Engineer: The target is bacterial small ribosomal subunit protein uS8: MALTDPIADYLTRIRNAQMAGHRMVTIPASNLKKSITEILYAQGYILKYKFEETENKQGQILIALKYNQETKKPVIQKLKRVSRPGLRHYVKANELPSVINGLGTAVVSTSKGVLTEKAARKENVGGEVLFYVY

The starting antibody Fv, numbered sequentially along each chain, is: VH: QITLKESGPTLVKPTQTLTLTCTVSGFSLTSYLVHWIRQPPGKALEWLGVIYATGVTSYNAAFMSRLTITKDNSKNQVVLTMNNMDPVDTATYYCARSYQDQFSFDYWGQGTLVTVSS VL: DIQMTQSPSSLSASVGDRVTITCKASQDIYYDLAWYQQKPGKAPKLLIYDASNRFTGVPDRFSGSGYGTDFTFTISSLQPEDIATYFCQQYFSRELTFGQGTKLEIK

Co-folded model of the target and the binder:
């Protein structure tokens, strides 16, 4: 069976919607994807989000994409998948990455939940580096 | 039964740090958001900040240099810390709950009046 | 941030009257607006969410409408227990803001 990377799929759906200039993107829900979405919103990368139930109980995440009012370019410039099936990327608390000298965000899966690298550093926990956003 | 209750000092001196604790019951801090809101006497409500289910925070820009919100999911506690208090910060402080994706406040604490004076 | 402006700032009405309060947003907030009732010395209570939906247990005389920037809150037949201050709140942006409130009194 081919390996499936749900986080890579999540990031790809956002990338494709931004390249097409869409206002909204819809993504199949999971608890991990909901946590990532919450972080993207809190950090100012997306305009809005909503969690909806679906007939198959999977649920879906609606994301309103954020574009710069003056330049019309997406606020999210880059989404880089870091840890993947087949090549996981784990770091200790003292090895947490700084993205673009702190101007970007690393999203980390830890024993205390899904956190930004700043929050993980503050909690003194390491974990699996899922992706970078800037 | 869903409850939120604010606790902490009711009097602080100018320049001191305020620490308030919101103790919640009847819901999980991993599933719902808790916000801090204040109301100066006779004035409008002011949103201070939120701690998300994931523990990430967002703050009102006007206060963000002085605010820290933290939580302990196992103790059902959300803590507001506000540095360098000034008499204009005298207000009733509330904690309130919202859904993860809908930020109206369905349940509020009773509020605690904090007076800042010498 | 998104500024919320309420009118009027205060209002006197008689029992049985229809009361209308408006709230204007400084930019499009779609339907992401709530209305609260706050009685003296008490925390606010949620009445209306998503501009028009009554929260559980809220009497039918309370209603809301609007979309975009202009929103209306109505009490169809004012009751003595409705003496309170009423606030709107937007939650379209992540920095949440409230209207300045409308104080409602009974003549």
């Amino acid at each position: 069976m081919a390996l499936t990377d749900p986080i890579a799929d999540y990031l790809t759906r956002i990338r494709n919607a931004q390249m097409a200039g869409h206002r909204m993107v819809t993504i199949p829900a999971s608890n991990l994807k909901k946590s990532i979405t919450e972080i993207l919103y809190a950090q100012g990368y997306i305009l809005k989000y909503k969690f909806e139930e679906t007939e198959n109980k999977q649920g879906q995440i609606l994301i309103a994409l954020k574009y710069n009012q003056e330049t019309k370019k997406p606020v999210i410039q880059k989404l880089k998948r870091v840890s993947r099936p087949g090549l996981r990327h784990y770091v200790k608390a003292n090895e947490l990455p700084s993205v673009i000298n702190g101007l970007g965000t690393a999203v980390v899966s830890t024993s205390k939940g899904v956190l930004t690298e700043k929050a993980a550093r503050k909690e003194n926990v390491g974990g699996e580096v899922l992706f970078y956003v800037y | 039964q869903i409850t939120l209750k604010e606790s902490g000092p009711t009097l602080v001196k100018p320049t001191q740090t305020l620490t308030l604790t919101c103790t919640v019951s009847g819901f999980s801090l991993t599933s719902y958001l808790v916000h801090w809101i204040r109301q100066p006497p006779g004035k409008a409500l002011e949103w201070l900040g939120v701690i998300y289910a994931t523990g990430v925070t967002s703050y009102n820009a006007a206060f963000m240099s002085r605010l820290t919100i933290t939580k302990d999911n196992s103790k059902n506690q959300v803590v507001l810390t506000m540095n360098n208090m000034d008499p204009v910060d005298t207000a009733t402080y509330y904690c309130a709950r919202s859904y993860q994706d809908q930020f109206s406040f369905d349940y509020w604490g009773q509020g605690t009046l904090v007076t800042v004076s010498s | 941030d998104i500024q919320m402006t309420q009118s009027p700032s205060s209002l006197s009405a008689s029992v049985g009257d229809r009361v209308t309060i408006t709230c204007k947003a400084s930019q499009d907030i779609y339907y992401d607006l709530a209305w609260y009732q706050q009685k003296p010395g008490k925390a606010p209570k949620l009445l209306i969410y998503d501009a028009s939906n009554r929260f559980t247990g809220v009497p039918d005389r309370f209603s809301g409408s609007g979309y975009g920037t202009d929103f209306t809150f109505t009490i169809s037949s004012l009751q003595p227990e409705d003496i309170a201050t009423y606030f709107c709140q937007q939650y379209f942006s992540r920095e949440l803001t409230f209207g300045q409130g409308t104080k409602l009194e009974i003549k």

Analyst: Every structure and binding outcome here is a computed prediction, not a measurement.

Engineer: Heavy-chain Q100 makes a backbone hydrogen bond to target Y49 and rests against F51. Does Q100E give the target a stronger partner than the starting design?

Analyst: No, a far weaker one is predicted, with no reliable pose. The added charge may be unwelcome near target E38.

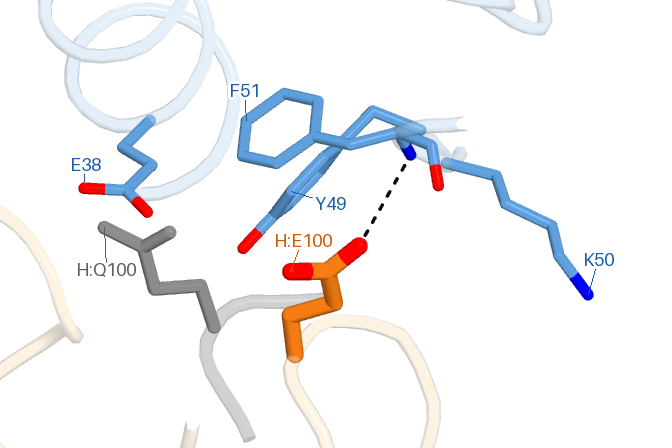
Heavy-chain Q100E, old side chain gray and new orange, with target E38, Y49 and F51 in blue. Each close-up shows one of several predicted models, with close polar atoms joined by dashes; the discussion ignores those that don't recur across predictions.

Engineer: Light-chain S93 only grazes target Y41. Could S93M weaken the interaction?

Analyst: Yes, a severe weakening is predicted. No convincing complex forms, perhaps because methionine needs more room than serine.

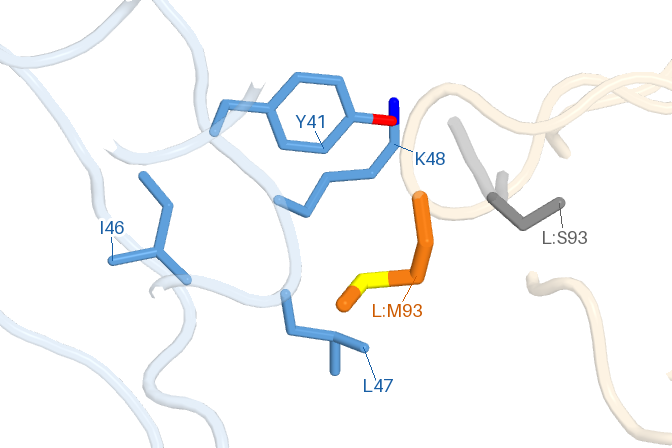
Light-chain S93M, overlaid near target Y41 and L47.

Engineer: Heavy-chain Y52 contacts target E38, Y41 and A42; heavy-chain T54 touches target S35 and hydrogen-bonds to E38; light-chain Y30 hydrogen-bonds to target R23. True or false: combining Y52S, T54D and Y30F would favor binding.

Analyst: False; it should strongly disfavor binding, and the pose becomes uncertain. Aspartate could repel target E38, but its effect isn't isolated.

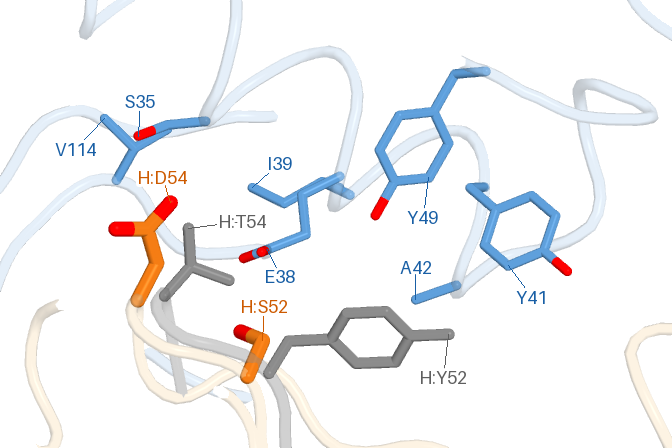
Heavy-chain Y52S and T54D, overlaid near target S35, E38 and Y41.

Engineer: Is the antibody a worse binder after heavy-chain Y52R alone replaces that ring against target E38, Y41 and A42?

Analyst: Yes, it is predicted to bind far worse, with no settled placement. Arginine complements glutamate in charge, but may be too long here.

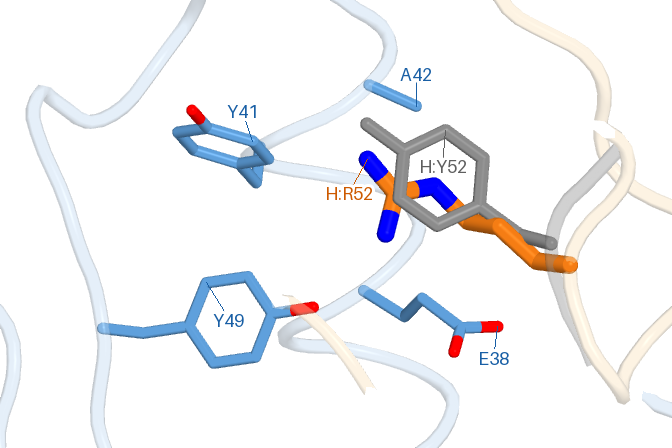
Heavy-chain Y52R, overlaid near target E38, Y41 and A42.

Engineer: Heavy-chain T54 hydrogen-bonds to target E38. Light-chain Y91 bonds through its backbone to target K48, and light-chain F92 lies against target L47 and K48. Rate T54N, Y91R and F92E together as positive, negative or null for affinity.

Analyst: Strongly negative, by prediction, leaving no trustworthy contacts. Arginine near lysine, or glutamate against leucine, could be costly, though no single mutation can be blamed.

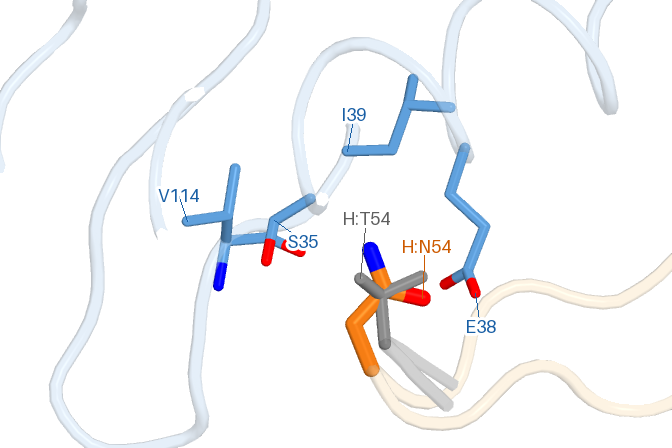
Heavy-chain T54N, overlaid near target S35 and E38.

Engineer: Heavy-chain Y52 and V56 together cover target E38, I39, Y41 and A42, while light-chain Y30 bonds to target R23. Say whether Y52N, V56N and Y30P together raise binding.

Analyst: They don't; modelled binding falls sharply, without a clear pose. The asparagines may suit this partly nonpolar helix poorly, or proline may distort its loop.

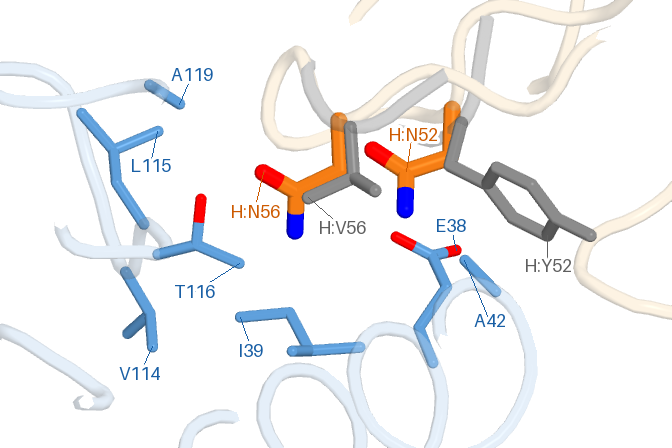
Heavy-chain Y52N and V56N, overlaid near target E38, I39 and A42.

Engineer: Light-chain R94 leans on target Y41, makes a backbone hydrogen bond to it, and also bonds to target A42's backbone. Does R94Y make a stronger partner?

Analyst: No, a much weaker one is expected, and its placement is unresolved. Tyrosine probably cannot reproduce arginine's flexible reach to the target backbone.

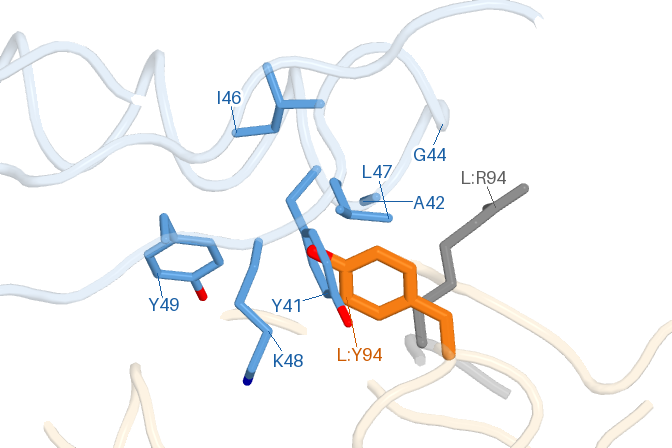
Light-chain R94Y, overlaid near target Y41 and A42.

Engineer: Back to heavy-chain Q100, beside target Y49 and F51. Could Q100I weaken the interaction?

Analyst: Yes, greatly, in the prediction, with no dependable pose. Since glutamate also fares badly, this arrangement may tolerate neither charge nor branching there.

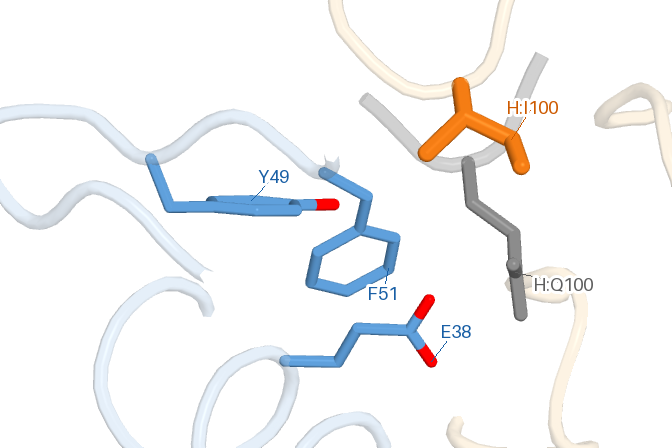
Heavy-chain Q100I with target E38, Y49 and F51.

Engineer: True or false: heavy-chain Y52L, replacing the ring against target E38, Y41 and A42, would favor binding.

Analyst: True, by a large predicted margin, and it becomes the running best. Leucine touches only target E38, but its neighbors gain packing: heavy-chain T54, V56 and S58 against target K34, E38 and A42, respectively. Heavy-chain S58 loses its hydrogen bond to target A42, and heavy-chain Q100 leaves target Y49 and F51. A compact nonpolar side chain may let the loop settle better against the helix.

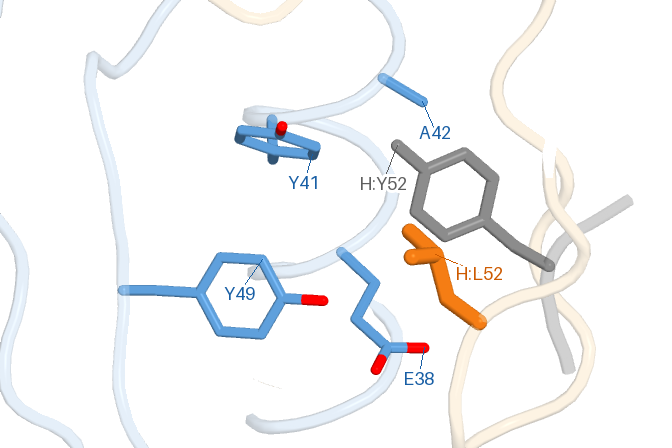
Heavy-chain Y52L with target E38, Y41 and A42.

Engineer: Light-chain R94 now contacts target Y41 and A42, still bonding to the latter's backbone. Is the antibody a worse binder after R94P?

Analyst: Yes, far worse in prediction, with no credible complex. Proline, like tyrosine, presumably cannot supply that hydrogen bond, and it also constrains the loop.

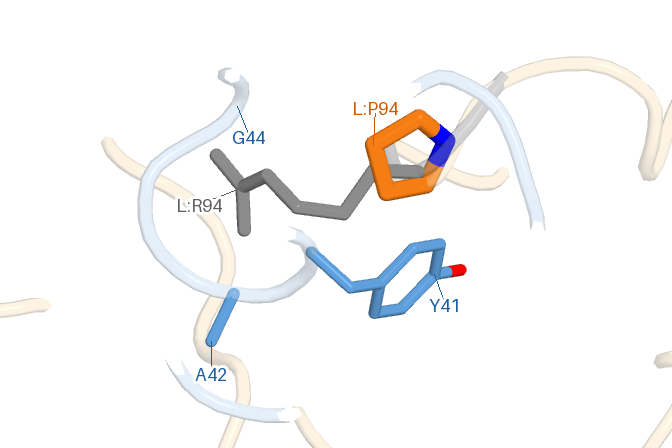
Light-chain R94P, overlaid near target Y41 and A42.

Engineer: Heavy-chain A53 bonds through its backbone to target E38, heavy-chain V56 touches target E38 and I39, and heavy-chain D101 forms a salt bridge with target K50. Rate A53H, V56F and D101Y together for affinity.

Analyst: Most likely strongly negative, with no firm pose predicted. Losing the salt bridge or crowding the helix could each contribute.

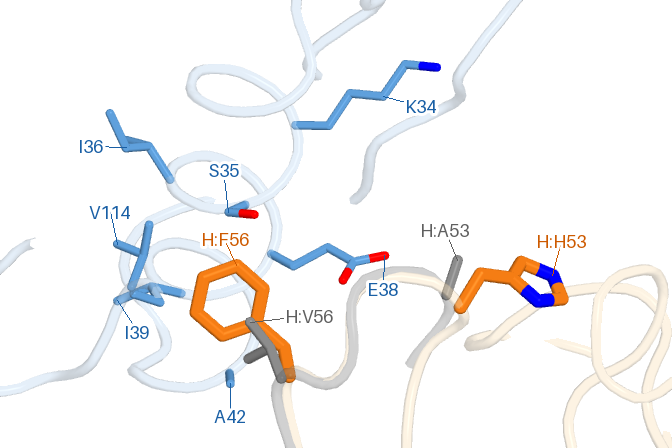
Heavy-chain A53H and V56F, overlaid near target E38 and I39.

Engineer: Heavy-chain S31 has no consistent contact, heavy-chain L52 touches target E38, and heavy-chain V56 touches target E38 and I39. Say whether S31D, L52Y and V56A together raise binding.

Analyst: They don't; predicted binding drops steeply, and the pose is unclear. Undoing the favorable leucine plausibly hurts, though the other mutations may too.

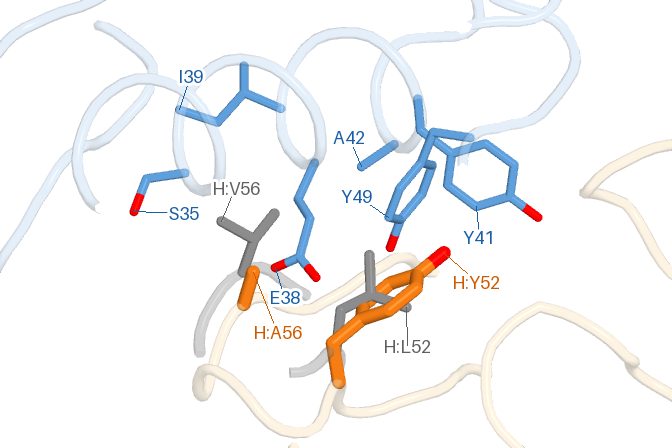
Heavy-chain L52Y and V56A, overlaid near target E38, I39 and Y41.

Engineer: Heavy-chain Q100 now has no lasting target contact. Does Q100S make a stronger partner than the running best?

Analyst: No, a roughly equivalent one is predicted, so the running best stands. Serine makes no steady contact either, suggesting this position matters less once it disengages.

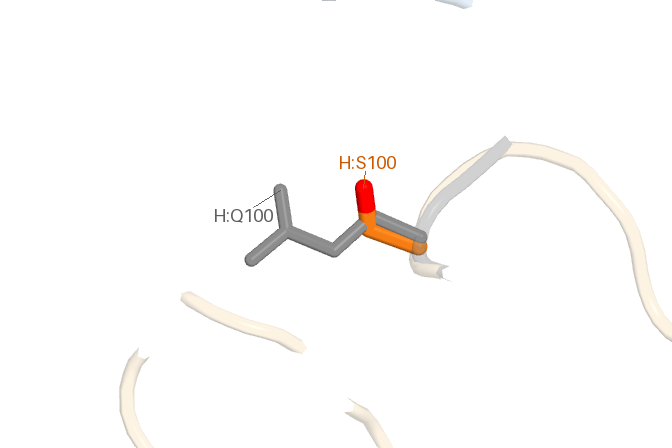
Heavy-chain Q100S, with no target residue close enough to draw.

Engineer: Heavy-chain A53 bonds to target E38, heavy-chain Q100 remains disengaged, and heavy-chain F103 rests on target Y41. Could A53I, Q100S and F103H together weaken the interaction?

Analyst: Unlikely; they are predicted to strengthen it, and all three enter the running best. Isoleucine keeps the backbone bond, histidine still meets target Y41, and serine stays free. Q100S alone is neutral, which points toward the other two, but the contacts don't explain the gain.

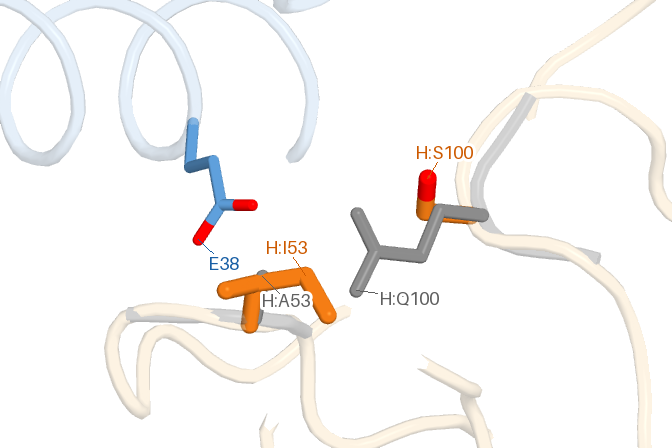
Heavy-chain A53I and Q100S with target E38.

Engineer: Heavy-chain V56 contacts target E38 and I39, light-chain Q27 brushes target Q69, and light-chain F92 meets target L47. True or false: combining V56W, Q27N and F92L would favor binding.

Analyst: False; it is expected to disfavor binding. The light-chain contacts persist, while tryptophan leaves target E38 and spans I39, A42, L115 and T116. Heavy-chain I53 and S100 gain contacts with target F51 and Y49, respectively. However, heavy-chain S58 loses its packing against target A42, heavy-chain T68 its hydrogen bond to target K122, and heavy-chain D101 its salt bridge to target K50. Those losses may outweigh the added surface.

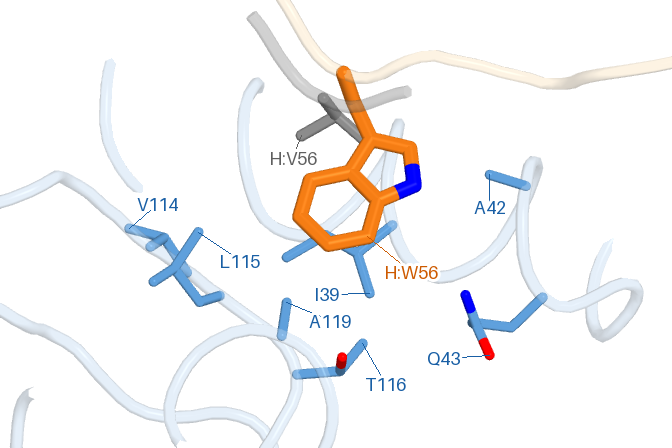
Heavy-chain V56W with target I39, A42, L115 and T116.

Engineer: Heavy-chain S58 sits against target A42. Is the antibody a worse binder after S58E?

Analyst: Yes, it is modelled as far worse, with no reliable placement. A longer, charged side chain probably fits poorly against that alanine.

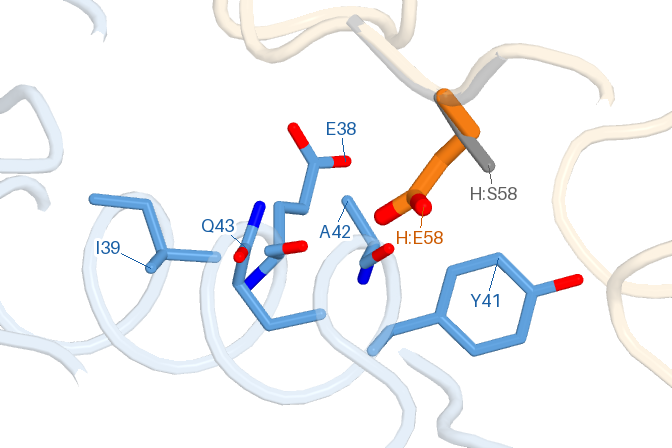
Heavy-chain S58E, overlaid near target Y41 and A42.

Engineer: Which design is best overall?

Analyst: The one carrying heavy-chain Y52L, A53I, Q100S and F103H, with a confident interface and far better predicted binding than the start: VH: QITLKESGPTLVKPTQTLTLTCTVSGFSLTSYLVHWIRQPPGKALEWLGVILITGVTSYNAAFMSRLTITKDNSKNQVVLTMNNMDPVDTATYYCARSYSDQHSFDYWGQGTLVTVSS VL: DIQMTQSPSSLSASVGDRVTITCKASQDIYYDLAWYQQKPGKAPKLLIYDASNRFTGVPDRFSGSGYGTDFTFTISSLQPEDIATYFCQQYFSRELTFGQGTKLEIK

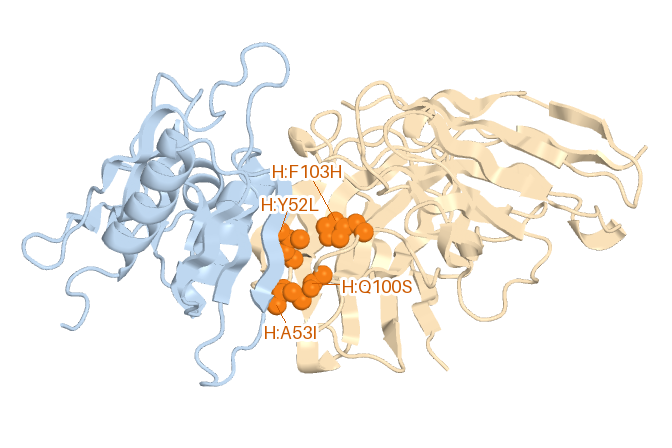
The final complex, target pale blue and binder pale orange, with mutated side chains as orange spheres.

Engineer: What does this target want from a binder?

Analyst: The predictions favor a close fit around target E38 and its helix: compact, nonpolar heavy-chain L52 and V56, small S58, and hydrogen bonds from heavy-chain T54 and the I53 backbone. Target Y41 takes a ring at heavy-chain 103, alongside light-chain R94, which also bonds to target A42's backbone. Acidic heavy-chain D101 and light-chain D32 pair with target K50 and K48, nonpolar light-chain F92 covers target L47, and heavy-chain framework T68 hydrogen-bonds to target K122.

They disfavor replacing light-chain R94 with tyrosine or proline, methionine at light-chain 93, arginine at heavy-chain 52, glutamate at heavy-chain 58, and glutamate or isoleucine at heavy-chain 100 while it touches the target. Every replacement of heavy-chain V56 also fares worse, though each comes with other mutations.